Side chains at the interface of a nanobody and a small zinc finger protein

The target is a small CPxCG-related zinc finger protein, possibly one domain of it: MPPSNPDGDEPRVPVVCPDCETTSRVPLSDLADSIERHNDQLHDGEDVAEVDPDVADSLADLVATDLGLLEEE

The starting binder is a nanobody of 122 residues: EVQLVESGGGLVQPGRSLTLSCAASGFTIRLKINGWYRQAPGKQRELVAAIILKKPVYADSVKGRFTISRDNAKNSIYLQMNSLRPEDTALYYCALGDLVGYLLGLDAEDYWGQGTQVTVSS

In silico complex, binder last:
Amino acid sequence: MPPSNPDGDEPRVPVVCPDCETTSRVPLSDLADSIERHNDQLHDGEDVAEVDPDVADSLADLVATDLGLLEEE
Amino acid sequence: EVQLVESGGGLVQPGRSLTLSCAASGFTIRLKINGWYRQAPGKQRELVAAIILKKPVYADSVKGRFTISRDNAKNSIYLQMNSLRPEDTALYYCALGDLVGYLLGLDAEDYWGQGTQVTVSS
């Protein structure tokens, strides 16, 4: 992900927390650390915060296609 | 220490079912690509099923017959194999990949088990 200007250069991924009723947009490179930090600090390490389900579905499809498990028609 | 331990393989008749399990220790499996691969004699290893951000995906050759699932509390992934055919005979490997590294185009380390043999006799 090349850096350029600060406005939207790196993809951001919406992370939702149903217990906190929040949505945060997190840089892709920080995704795992952000989710783990949030859950550890606010939810005793429980898996509460997660990638927005609609976005997660789209990312999963992209990765699955690249891995050869899905064929575009 | 990171360990992946597969179990559940065996010899079964065509049309029967098996459940493979993969228990991970030393790290958590969420936010990783949780996959099952297989390698039959004389063939290249192929990805059979994966869970990517809670979404299961499957190779065409196993759709409708195999189901992958994950239990985050037990840090384990499973492969339910129904309607087994002789073509499913292979050494089955559990694998974990780094989703974020993969999406960023980085050299991500995958973790592999030793494999469990599934043999479907006709």
């Amino acid at each position: 992900m090349p850096p350029s200007n600060p406005d939207g250069d790196e993809p951001r991924v919406p992370v939702v927390c149903p217990d906190c009723e929040t949505t945060s947009r997190v840089p892709l490179s920080d995704l795992a650390d952000s989710i783990e930090r949030h859950n550890d600090q606010l939810h005793d390490g429980e898996d509460v915060a997660e990638v927005d389900p609609d976005v997660a579905d789209s990312l999963a499809d992209l990765v699955a296609t690249d891995l050869g498990l899905l064929e575009e028609e | 220490e990171v360990q992946l331990v597969e179990s559940g393989g065996g010899l079964v008749q065509p049309g029967r079912s098996l459940t493979l399990s993969c228990a991970a220790s030393g790290f958590t499996i969420r936010l990783k690509i949780n996959g099952w691969y297989r390698q039959a004699p004389g063939k290249q290893r192929e990805l059979v099923a994966a869970i990517i951000l809670k979404k299961p995906v499957y190779a065409d050759s196993v759709k409708g017959r195999f189901t992958i699932s994950r239990d985050n509390a037990k840090n384990s992934i499973y492969l339910q194999m129904n309607s087994l055919r002789p073509e499913d005979t292979a050494l089955y490997y559990c694998a974990l990949g780094d989703l974020v590294g993969y999406l960023l185009g980085l050299d991500a380390e995958d973790y592999w088990g030793q494999g469990t043999q599934v043999t479907v006799s006709s």

The site centres on a helical stretch of the target, where Ala56, Leu59, Ala60, Val63, Ala64 and Leu67 form a hydrophobic surface alongside the acidic Asp57, Asp61 and Asp66. Target Leu28, Ala32 and Ile35 offer more nonpolar surface, and a loop carries Asp47 and Glu50. The nanobody meets this site with all three binding loops, CDR1 to CDR3, and a little of its framework. Residues are numbered sequentially along each chain, not by an antibody scheme.

All structures and binding outcomes here are a model's predictions, not measurements. Each trial makes substitutions in the template, the best design so far, and is compared with it.

Trial 1. What happens on changing isoleucine 52 to methionine and lysine 55 to tyrosine, both in CDR2? Ile52 rests on target Ala60, Val63 and Ala64, while Lys55 touches target Ala60 and forms salt bridges with Asp57 and Asp61.

Result: Computed binding goes down sharply, and the model cannot place the binder reliably. Losing a positive charge beside two aspartates is a plausible cause, though the flexible methionine may also contribute.

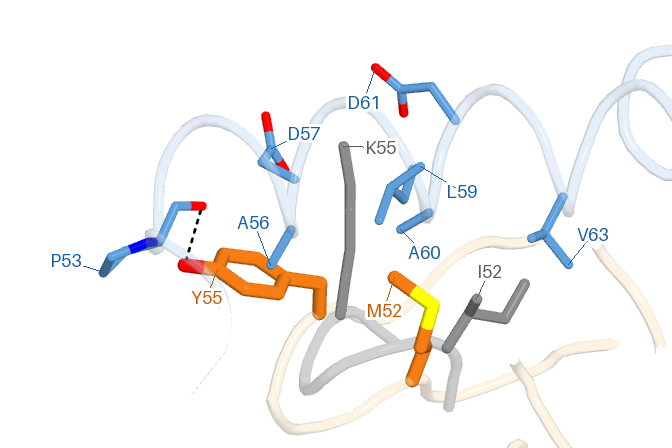
Isoleucine 52 to methionine and lysine 55 to tyrosine near target Asp57, Ala60, Asp61 and Val63, with old side chains in gray, new ones in orange and target residues in blue. Here and below, any dashes link polar atoms that lie close in one sampled model; a bond that most other predictions lack is treated as absent in the text.

Trial 2. How does the binder fare with isoleucine 52 to phenylalanine and leucine 53 to valine? Ile52 covers target Ala60, Val63 and Ala64, and its CDR2 neighbour Leu53 lies against target Ala56 and Leu59.

Result: The pair is predicted to impair binding. No dependable structure emerges, so the cause is uncertain. A ring may crowd the helix at position 52, or valine may be too short at 53.

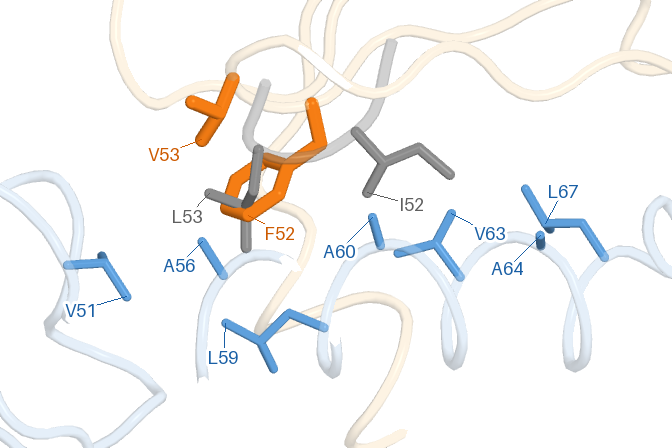
Isoleucine 52 to phenylalanine and leucine 53 to valine, with target Ala56, Leu59, Ala60, Val63 and Ala64.

Trial 3. What about valine 57 to tryptophan in CDR2, with tyrosine 102 to alanine in CDR3? Val57 touches target Ala64 and Leu69. Tyr102 lies along target Val63, Asp66 and Leu67 and hydrogen bonds to the aspartate.

Result: This variant is less likely to bind, by the model, and its position on the target is unclear. Alanine gives up a broad contact surface and tryptophan demands much more room, so either could be responsible.

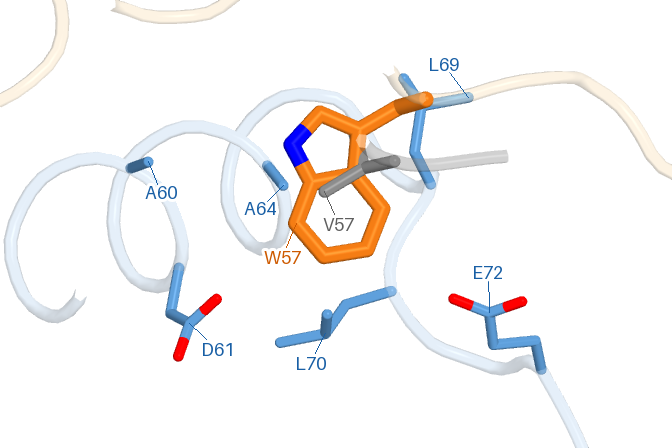
Valine 57 to tryptophan, with target Ala60, Asp61, Ala64 and Leu69.

Trial 4. What follows from leucine 53 to tryptophan and tyrosine 102 to phenylalanine? Binder Leu53 contacts target Ala56 and Leu59, and Tyr102 meets target Val63 and Leu67 while bonding to Asp66.

Result: Computed binding goes down, with no trustworthy arrangement of the complex to inspect. Tryptophan may be too large here, or the lost tyrosine hydroxyl may matter. The trial cannot separate the two.

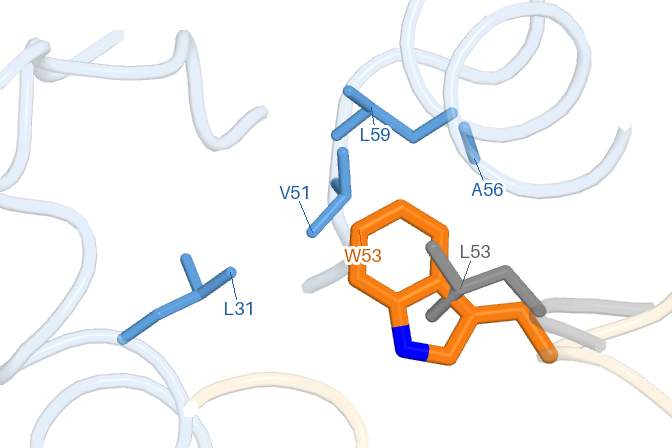
Leucine 53 to tryptophan, with target Leu31, Val51, Ala56 and Leu59.

Trial 5. What does lysine 54 to tyrosine do alone? This CDR2 lysine forms a salt bridge with target Glu50.

Result: Predicted binding is about the same, and the template stays. Tyr54 leans on target Val51 and Ala56 and hydrogen bonds to the Val51 backbone. These contacts may make up for the salt bridge, or the bridge may contribute little.

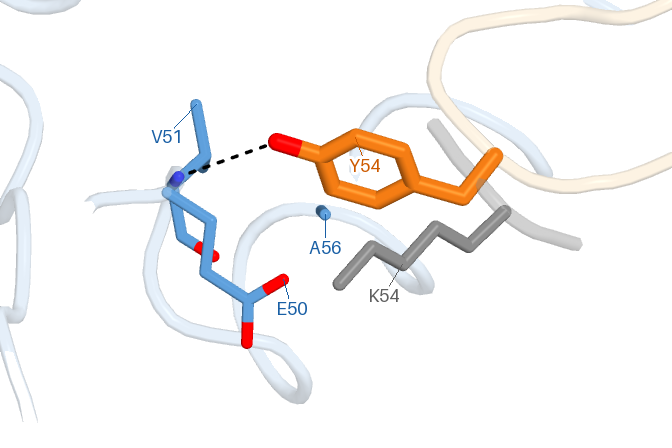
Lysine 54 to tyrosine, with target Glu50, Val51 and Ala56.

Trial 6. What is the effect of arginine 30 to serine and leucine 31 to phenylalanine in CDR1? Arg30 lies against target Asp47 and pairs with its charge, and binder Leu31 touches target Ala32 and Ile35.

Result: Computed binding holds level, and neither substitution is kept. Ser30 has no lasting contact with the target, while Phe31 meets the same two residues as the leucine. The larger side chain seems to find nothing extra.

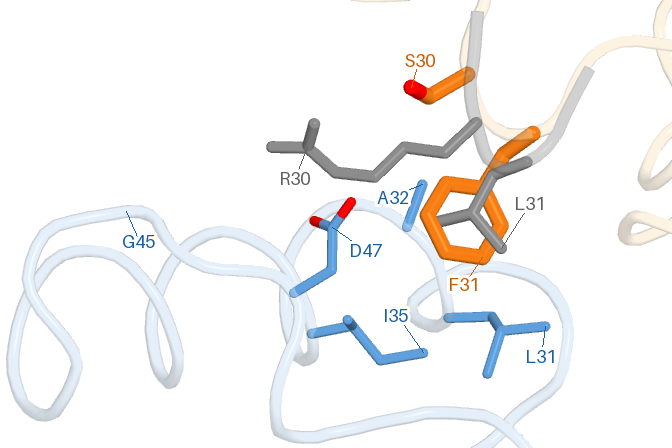
Arginine 30 to serine and leucine 31 to phenylalanine, with target Ala32, Ile35 and Asp47.

Trial 7. And arginine 30 to serine by itself? This removes the binder's salt bridge from that position to target Asp47.

Result: The variant is about as likely to bind, by the model, so the template is still the starting design. Ser30 only grazes Asp47, which suggests that this charge pair is dispensable.

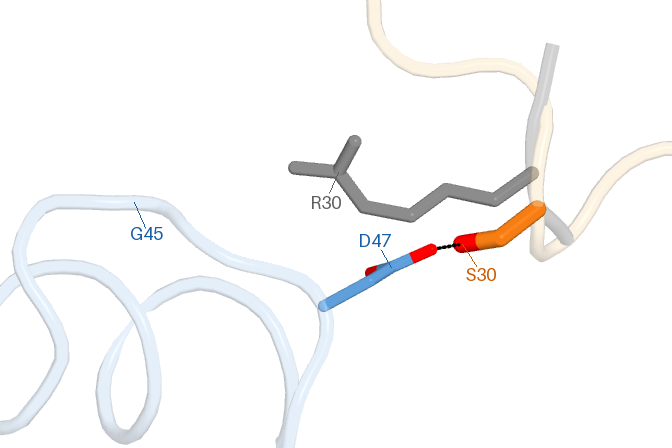
Arginine 30 to serine, with target Gly45 and Asp47.

Trial 8. What comes of leucine 53 to phenylalanine with tyrosine 102 to asparagine? Binder Leu53 sits on target Ala56 and Leu59, and Tyr102 spans target Val63, Asp66 and Leu67.

Result: The pair is predicted to improve binding, and this design becomes the template. Phe53 keeps the leucine's partners and adds target Val51, while Asn102 retains target Val63 and the hydrogen bond to Asp66. Elsewhere, binder Ile33 gains target Val63 and Leu67, binder Leu99 gains Val63, and binder Leu31 loses target Ile35. The ring's longer reach may help, as may the repacking around Val63, but neither substitution is tested alone here.

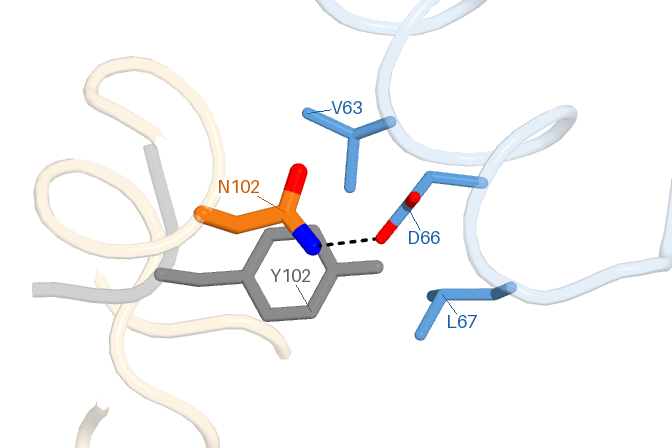
Tyrosine 102 to asparagine, with target Val63, Asp66 and Leu67.

Trial 9. What happens with threonine 28 to serine? This CDR1 residue makes no consistent contact with the target.

Result: Computed binding goes up, and Ser28 is carried forward. It has no consistent contact either, but binder Leu31 now touches the target's own Leu31, and Phe53 reaches target Ala60. The effect is presumably indirect, perhaps a small shift of the loop, since contacts at position 28 do not explain it.

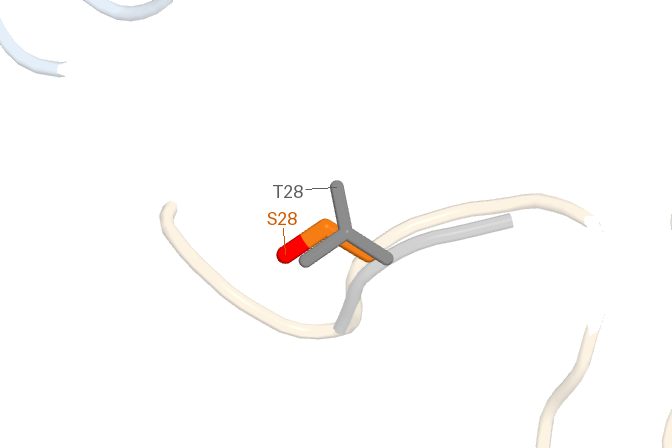
Threonine 28 to serine, with no target residue near enough to draw.

Trial 10. How do asparagine 102 to tyrosine and aspartate 110 to threonine, both in CDR3, affect the design? Asn102 touches target Val63 and bonds to Asp66, whereas Asp110 has no regular partner on the target.

Result: The variant is more likely to bind, by the model, and both substitutions enter the template. Tyr102 again covers target Val63, Asp66 and Leu67 with the hydrogen bond intact, and Thr110 stays off the interface. Binder Val100 gains target Leu31, while Ile33 and Leu99 lose target Val63. The gain could reflect tyrosine's broader surface, one less negative charge facing an acidic target, or both.

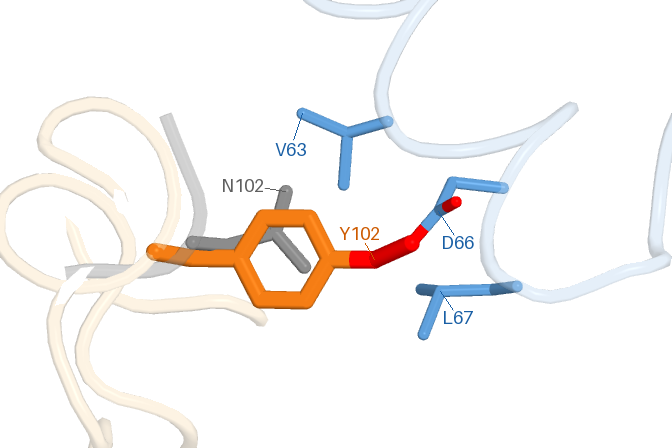
Asparagine 102 to tyrosine, with target Val63, Asp66 and Leu67.

Trial 11. What about valine 57 to phenylalanine together with tyrosine 102 to methionine? Binder Val57 contacts target Ala64 and Leu69, and Tyr102 has the three partners and hydrogen bond just described.

Result: Computed binding rises, making this the new template. Phe57 extends over target Ala60 and Asp61 as well as Ala64 and Leu69. Met102 keeps all three partners without the hydrogen bond, so that bond appears not to be essential. Binder Ile33 and Leu99 regain target Val63 and Lys55 settles against target Asp57, though Val100 loses target Leu31. Fuller coverage of the helix is a likely reason, with each substitution's share unknown.

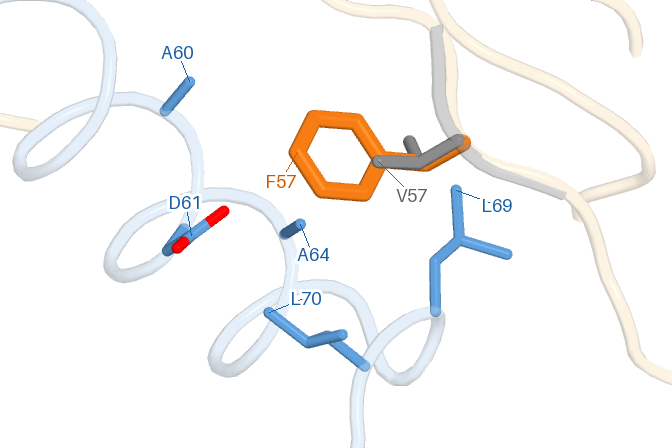
Valine 57 to phenylalanine, with target Ala60, Asp61, Ala64 and Leu69.

Trial 12. What follows from leucine 99 to tyrosine and leucine 104 to tyrosine in CDR3? Leu99 touches target Val63, and Leu104 rests against target Glu10, Pro11 and Leu28.

Result: The pair is predicted to impair binding severely. Tyr99 only brushes target Leu31 and Val63, while Tyr104 keeps target Leu28 and hydrogen bonds to Glu10. Binder Phe57 loses target Asp61 and Leu103 loses target Leu59, although CDR1 picks up contacts. The larger, more polar rings may unsettle the fit against the helix.

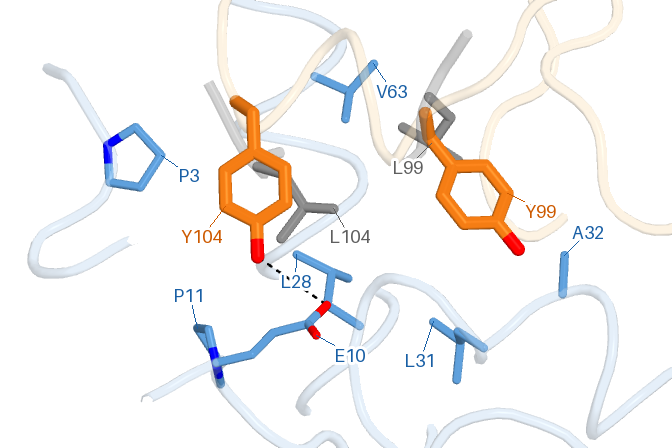
Leucine 99 to tyrosine and leucine 104 to tyrosine, with target Glu10, Pro11, Leu28, Leu31 and Val63.

Trial 13. How does the binder fare with lysine 55 to tyrosine and leucine 103 to tryptophan? Lys55 pairs with target Asp57 and Asp61 and touches Ala60. Leu103, in CDR3, contacts target Leu28, Leu59 and Val63.

Result: It is far less likely to bind, by the model. Tyr55 lies on target Ala56, Asp57 and Ala60 but cannot form salt bridges. Trp103 keeps the leucine's partners, yet binder Ile33 loses target Val63 and Leu67 as the CDR1 contacts rearrange. Both variants carrying Tyr55 fare very poorly, which points to the lost charge, although neither isolates it.

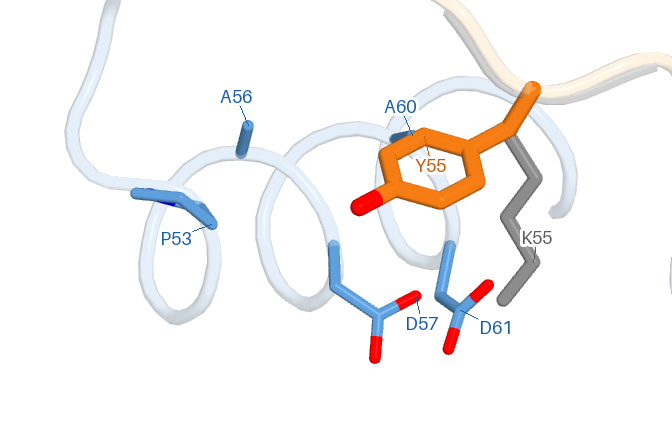
Lysine 55 to tyrosine, with target Ala56, Asp57, Ala60 and Asp61.

Trial 14. What does leucine 99 to valine do alone? Binder Leu99 reaches from CDR3 to target Val63.

Result: Computed binding goes down steeply. Val99 scarcely reaches Val63, binder Leu104 trades target Glu10 for Ser29, and Arg30 lies closer against target Asp47. Valine is shorter and branches next to the backbone, so it may both leave a gap and alter the loop's shape. The contact changes alone look modest for so large a drop.

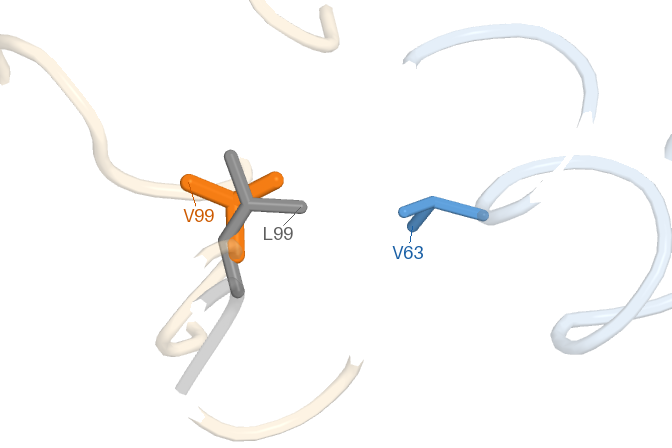
Leucine 99 to valine, with target Val63.

Trial 15. What is the effect of phenylalanine 53 to leucine? In the template, this CDR2 ring touches target Val51, Ala56, Leu59 and Ala60.

Result: The substitution is predicted to impair binding. Leu53 holds only target Ala56 and Leu59, and binder Leu104 gains target Ser29. This isolates a benefit of phenylalanine, probably its reach from the helix across to target Val51.

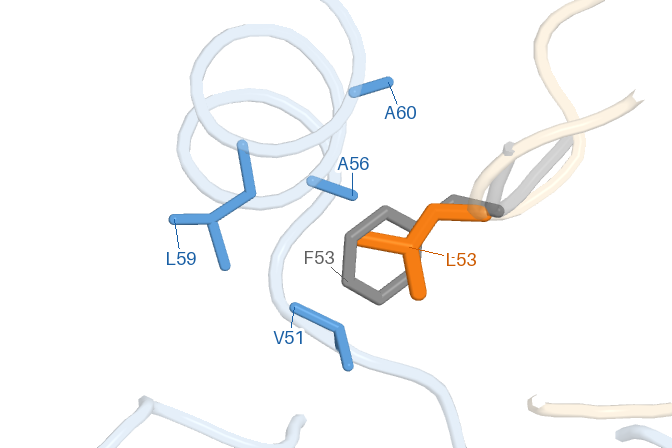
Phenylalanine 53 to leucine, with target Val51, Ala56, Leu59 and Ala60.

Trial 16. What comes of isoleucine 52 to valine with leucine 99 to valine? Both binder residues touch target Val63, and Ile52 also meets target Ala60 and Ala64.

Result: Computed binding falls far below that of the template, which stays. Val52 loses target Ala64, Val99 hardly meets target Val63, and Leu104 again loses target Glu10. Val99 alone produces a large drop, so the cost of Val52, if any, is unknown.

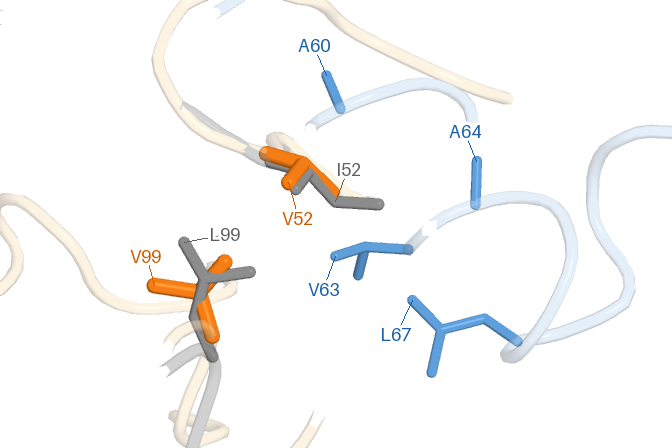
Isoleucine 52 to valine and leucine 99 to valine, with target Ala60, Val63, Ala64 and Leu67.

The highest-ranked design in the series is the template from trial 11: EVQLVESGGGLVQPGRSLTLSCAASGFSIRLKINGWYRQAPGKQRELVAAIIFKKPFYADSVKGRFTISRDNAKNSIYLQMNSLRPEDTALYYCALGDLVGMLLGLDAETYWGQGTQVTVSS

It differs from the start by threonine 28 to serine, leucine 53 to phenylalanine, valine 57 to phenylalanine, tyrosine 102 to methionine and aspartate 110 to threonine. By the model, it is far more likely to bind than the start, and its interface is predicted with confidence.

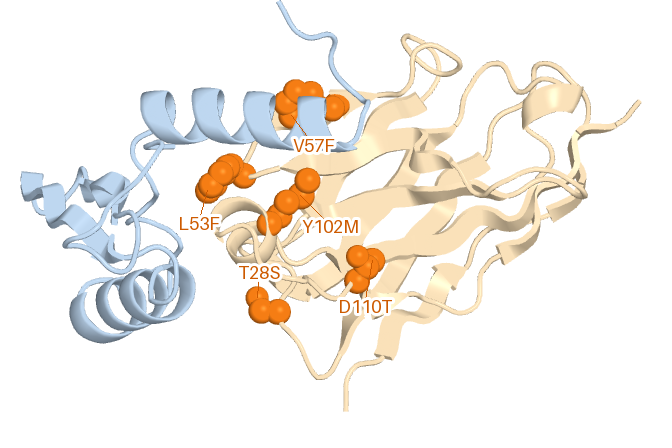
The whole final complex, with the target in pale blue, the binder in pale orange and side chains that differ from the start as orange spheres.

What the predictions favor against this target is close hydrophobic coverage of its helix from Ala56 to Leu67. Binder Ile33, Ile52, Leu99, Met102 and Leu103 gather around target Val63, while Phe53 and Phe57 cover the helix alanines. Single substitutions give the clearest support for phenylalanine over leucine at binder position 53, leucine over valine at 99 and, indirectly, serine over threonine at 28. Paired substitutions suggest keeping Phe57, a neutral residue at 110 and a lysine at 55 to meet target Asp57 and Asp61.

Other binder positions are more forgiving. The salt bridges from 30 and 54 can each go with little predicted change, and tyrosine, asparagine and methionine at 102 all appear in improved designs. The predictions argue against shortening Leu99 and, less certainly because these substitutions come in pairs, against replacing Ile52, removing the charge at 55, putting tyrosines at 99 and 104, or placing tryptophan at 53, 57 or 103.